The target is a bacterial fructose-6-phosphate aldolase, with this sequence: MKFFIDTASLSQIEEARDLGILDGVTTNPSLMAKEGITGEAHILQHYAKICEIVEGDVSAEVISTDFEGMIAEGQRLAEIAPNIVVKVPMIKEGVKAIRWFADHGIRTNCTLVFSAGQAILAAKAGATYLSPFIGRIDDINWDGMELIGQIAELYSIQG

The site takes in its N-terminal strand and neighboring helix, the loops near F114 and I134, and a helical stretch from G144 to Y155. All structures and binding changes here are computed rather than measured.

We start from a 94-residue minibinder with two helices and five strands: MSEIEKDAEAVLAFLELAKRTGGTVRMVLTAKNGRFEVLELILRDDKITVSRLDSDGERKLLAVLDKDSFRNFFRAVANRGFEIDIRGPFPENR

Swaps are always in the binder, and each design is compared with the reference, the best so far.

Our calculations indicate that F36Q with F82Y disfavors complex formation. F36, on strand 2, lies against target V113, F114, S115 and P132, while the loop residue F82 meets target G144, M145 and I148. Added polarity may suit neither spot, but no reliable pose emerges to check.

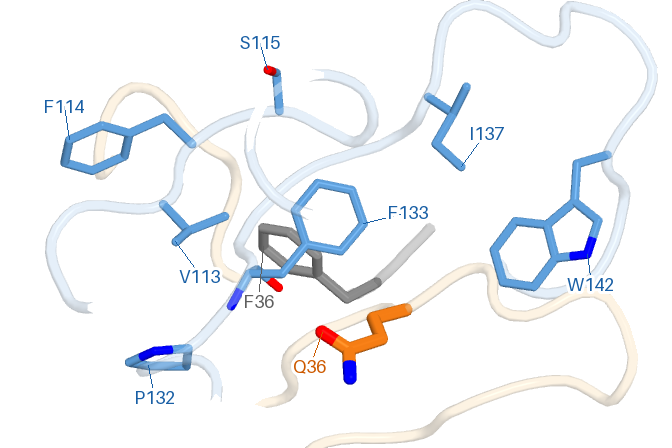
F36Q near target V113, F114, S115 and P132, with the old side chain gray, the new one orange and target residues blue. Each close-up shows one of several predicted models, with close polar atoms joined by dashes; only those that persist from model to model count as bonds in the text.

S55M with I86L likely gives a far looser binder. S55 sits in a loop against target R136 and I137. I86, on strand 5, pairs its backbone with target K2 and F4 and rests on M1 and F3. The new complex is too uncertain to interpret.

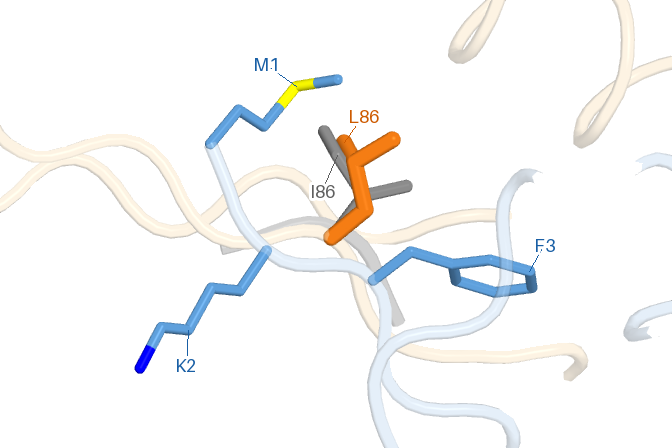
I86L beside target M1, K2 and F3.

Next comes R52F, and the predicted outcome is an improvement. On strand 3, arginine has no stable partner, whereas phenylalanine reaches target R136 and M145. The ring probably buries nonpolar surface while removing a positive charge near the target's arginine. This becomes the reference.

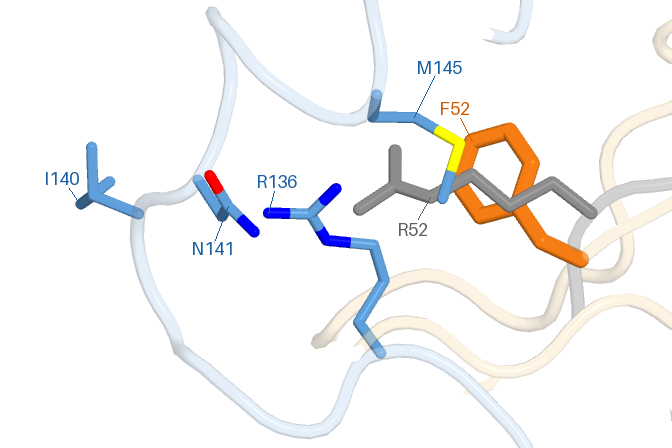
R52F with target R136, I140, N141 and M145.

It would seem that R26L with E37Y leaves modelled affinity far lower. R26, on strand 1, leans on target I134. E37, on strand 2, forms a salt bridge with target R136 and touches M145 and I148. Tyrosine cannot supply that charge, but without a dependable pose the cause stays open.

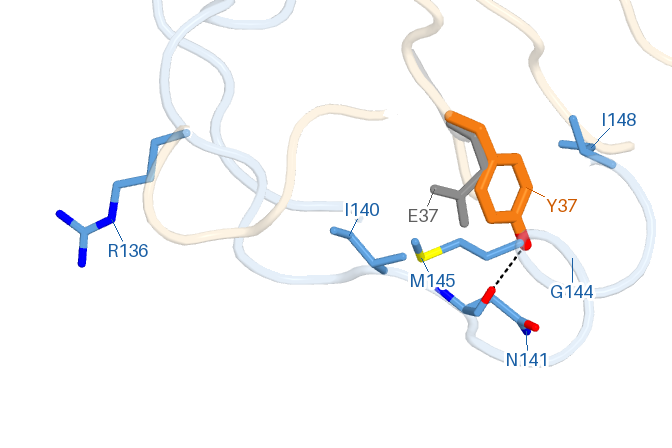
E37Y with target R136, M145 and I148.

With S55Q and I86L installed, we expect a far inferior binder. Serine grazes target R136, and glutamine only brushes I137, D139 and I140. L86 keeps the backbone pairing and target F3 but loses M1, perhaps because leucine branches differently.

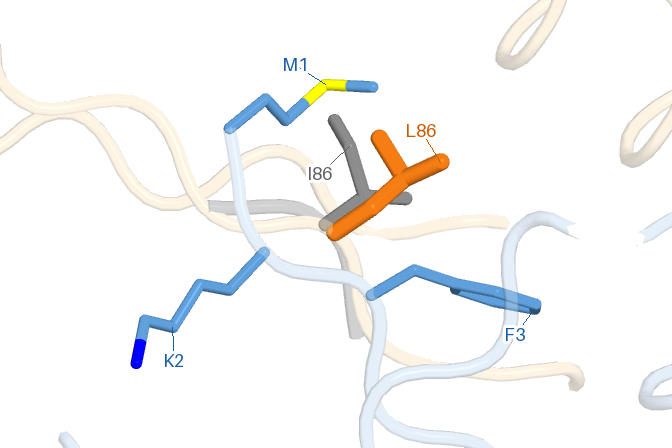
I86L next to target M1, K2 and F3.

Following F14H and R26Q, the binder is predicted to hold much less tightly, and cannot be placed with confidence. F14, on helix 1, covers target F3, I5 and I21, a greasy patch that plausibly disfavors polar histidine. The arginine contacting target I134 is also replaced, so the blame is unresolved.

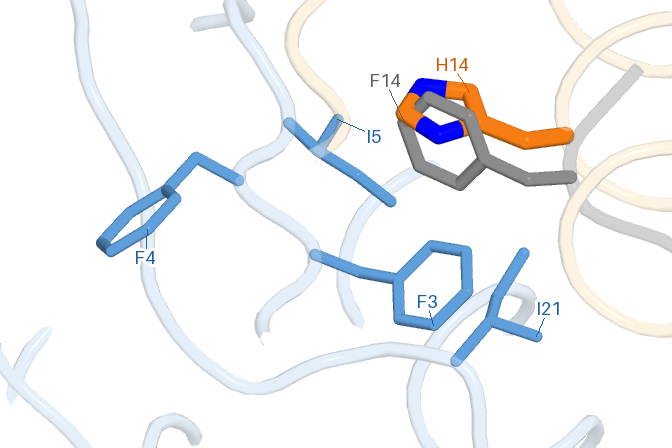
F14H with target F3, F4, I5 and I21.

E37Q with I86L strongly disfavors the complex in our calculations. Neutral Q37 gives up target R136, M145 and I148 for I140, while L86 retains isoleucine's contacts. Both replacements of E37 remove its charge, suggesting that the salt bridge matters, though neither comes alone.

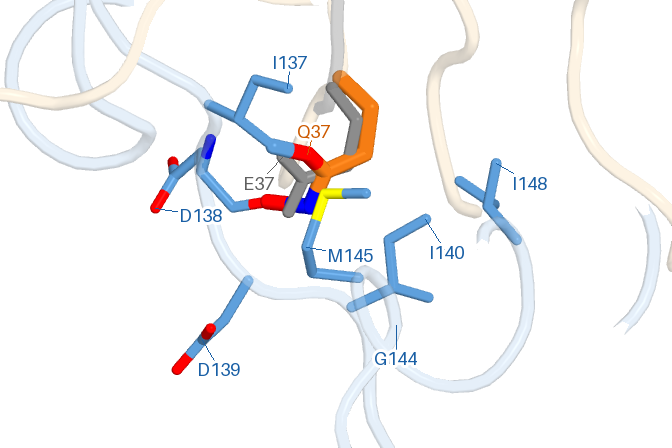
E37Q with target I140, M145 and I148.

A10G with A76E likely makes a tighter binder. On helix 1, alanine rests on target F3, while glycine merely skims F3 and I21. On helix 2, E76 keeps target I151 and adds Y155. That longer reach may explain the gain, though the swaps are not separated. Both enter the reference.

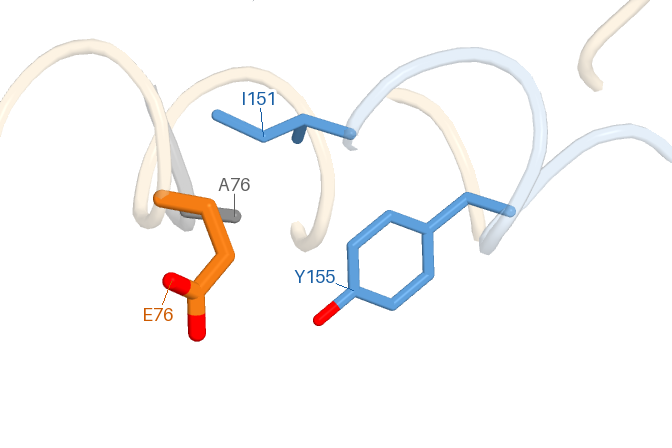
A76E with target I151 and Y155.

For L65K with V77I, the computed outcome is a decline. L65, on strand 4, lies against target Y155, but lysine finds no lasting partner. On helix 2, valine's contact with target I151 weakens with isoleucine. Poorer nonpolar packing may be responsible, and the binder's E37 also loses its salt bridge.

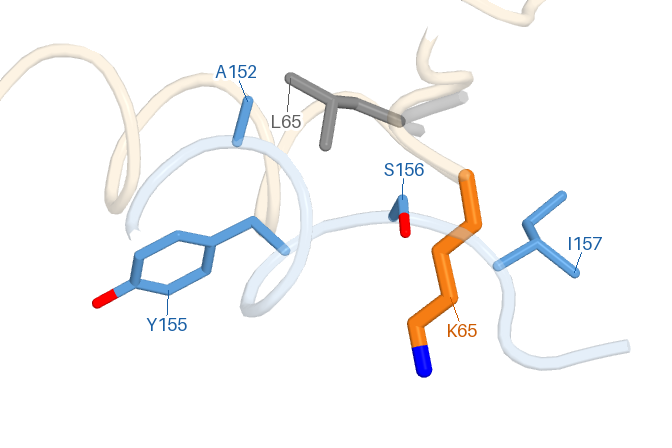
L65K with target A152, Y155, S156 and I157.

S55Q with I86L, now on the updated reference, appears to leave predicted affinity lower. Here S55 hydrogen-bonds to target D139, whereas glutamine only grazes R136. L86 keeps the same partners. Every design carrying I86L has fallen behind, but always alongside another swap.

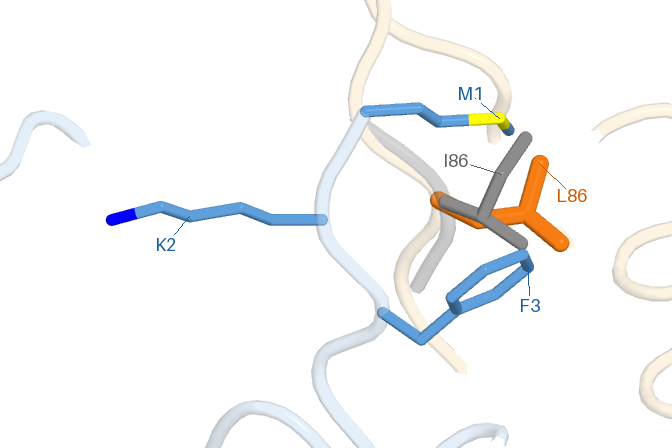
I86L against target M1, K2 and F3.

With N72T and P89F in place, an inferior binder is expected. Position 72, on helix 2, touches target Y155 either way. In the loop after strand 5, proline brushes target I5 and D6, while phenylalanine settles against D6. These contacts explain little, though the binder's E37 again loses its salt bridge.

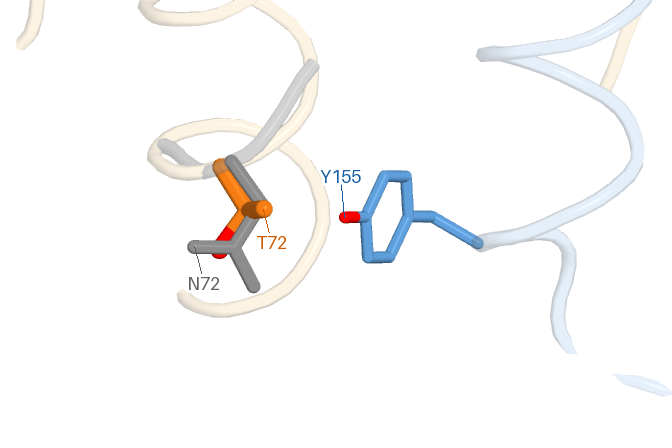
N72T beside target Y155.

After G34L and R80Q, the binder is predicted to bind more tightly. On strand 2, glycine hardly reaches target A116, A119 and I120, while leucine sits against A119 and I120. Position 80, on helix 2, keeps target L147 and I151 while shedding its charge. Filling the nonpolar space at 34 is a plausible but unisolated cause. The reference takes both swaps.

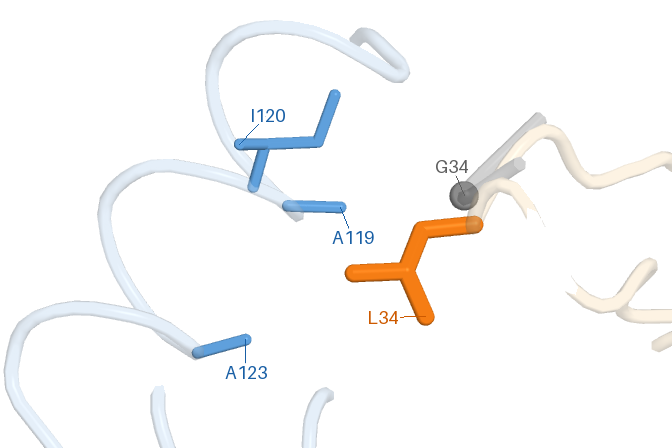
G34L with target A119, I120 and A123.

Our calculations have L17V with L39A strongly disfavoring the complex, with no trustworthy pose. L17, on helix 1, contacts target E15, A16 and L19, and L39, on strand 2, contacts M145 and I148. Shortening them presumably leaves gaps.

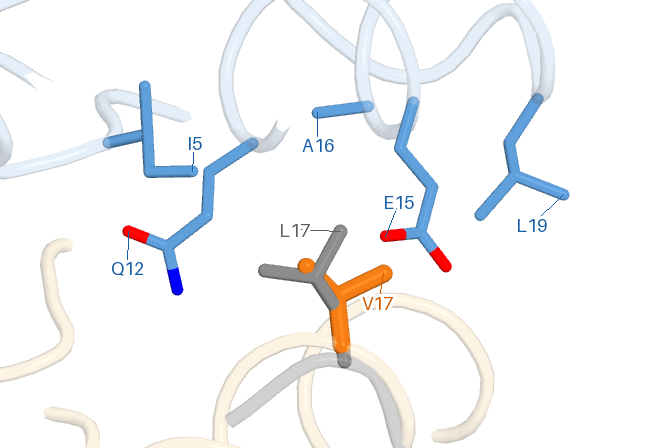
L17V with target E15, A16 and L19.

A31W with L53K is likely a far looser binder. On strand 1, alanine fits against target W142, but tryptophan makes no consistent contact, perhaps for lack of room. On strand 3, leucine meets target I134 and G135, and lysine retains only I134. The binder's F36 also loses target F114 and S115.

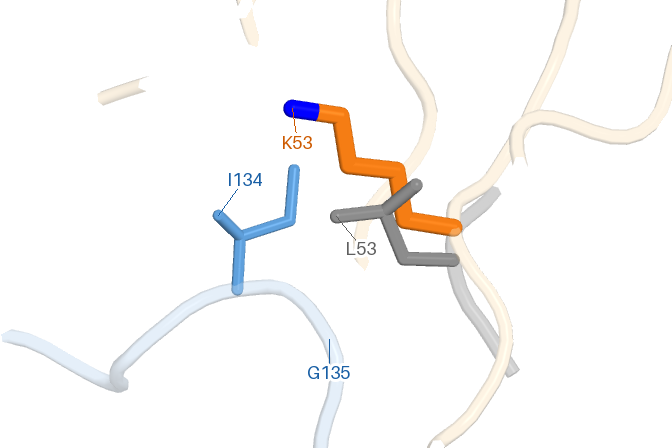
L53K with target I134 and G135.

For I84W alone, the predicted outcome is a steep decline. On strand 5, isoleucine touches target M1 and pairs its backbone with K2. Tryptophan keeps M1 and adds I148, but the backbone bond disappears, and the binder's V11, V28 and L29 lose contacts. The bulky ring probably disturbs the strand pairing.

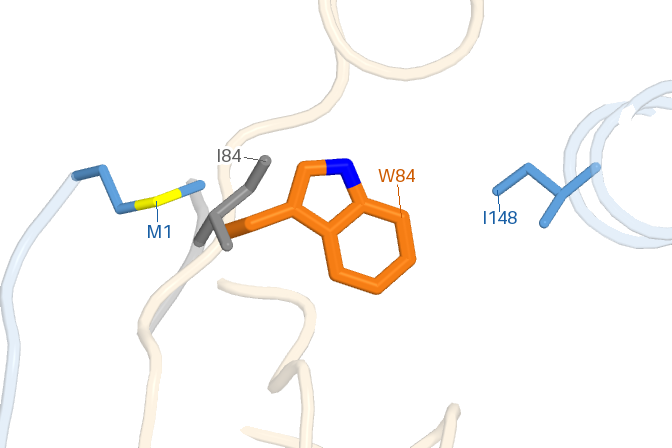
I84W with target M1 and I148.

V11A appears to leave modelled affinity far lower. Valine, on helix 1, presses against target M1 and F3, which alanine scarcely reaches. The binder's S69 and D85 regain hydrogen bonds to the target backbone, but apparently these cannot repay the lost packing.

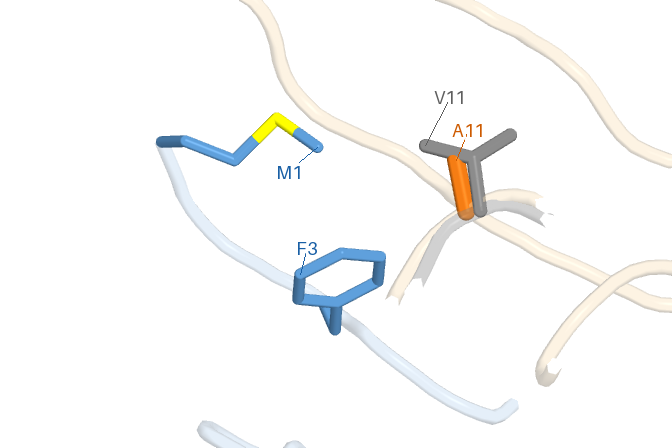
V11A with target M1 and F3.

With F52L and E76D, we expect an inferior binder. L52 keeps target M145 and adds I137, while D76 keeps target I151 and Y155 and gains a hydrogen bond to the tyrosine. These gains do not explain the decline, though the binder's L39 loses target M145, and its R26 and E40 lose I134.

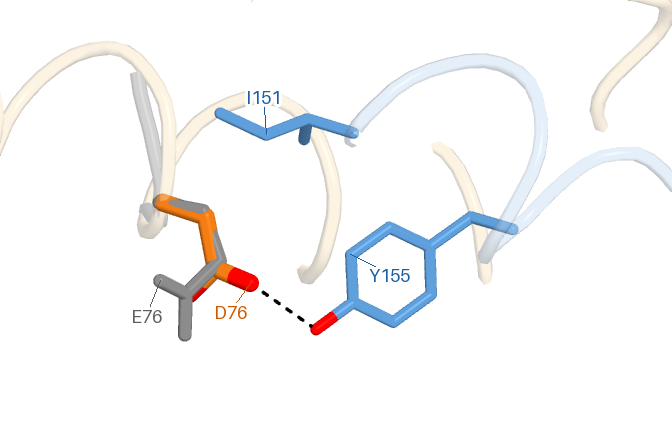
E76D with target I151 and Y155.

The best design carries A10G, G34L, R52F, A76E and R80Q, and is predicted to bind far better than the start, with a confidently modelled interface: MSEIEKDAEGVLAFLELAKRTGGTVRMVLTAKNLRFEVLELILRDDKITVSFLDSDGERKLLAVLDKDSFRNFFREVANQGFEIDIRGPFPENR

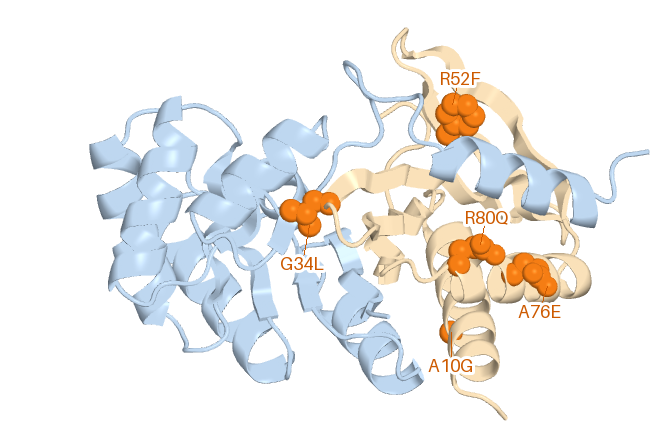
The final complex, target pale blue and binder pale orange, with side chains that differ from the start as orange spheres.

The predictions favor a binder that pairs its backbone with the target's first strand through positions 84, 86 and 88, and covers target M1, F3, I5 and I21 with hydrophobic side chains such as V11, F14, I84 and I86. Single swaps give the firmest lessons: keep valine's bulk at 11, avoid tryptophan at 84, and prefer phenylalanine to arginine at 52, near target M145.

Paired swaps suggest, less firmly, keeping F36 against target V113 and P132, an acid at 37 for R136, a small residue at 31 beside W142, and leucines at 17, 39, 53 and 65. They also favor leucine at 34 for target A119 and I120, and glutamate at 76 along I151 and Y155. Designs that shorten these leucines, put polar groups on the nonpolar patches or replace I86 with leucine fare worse in the predictions.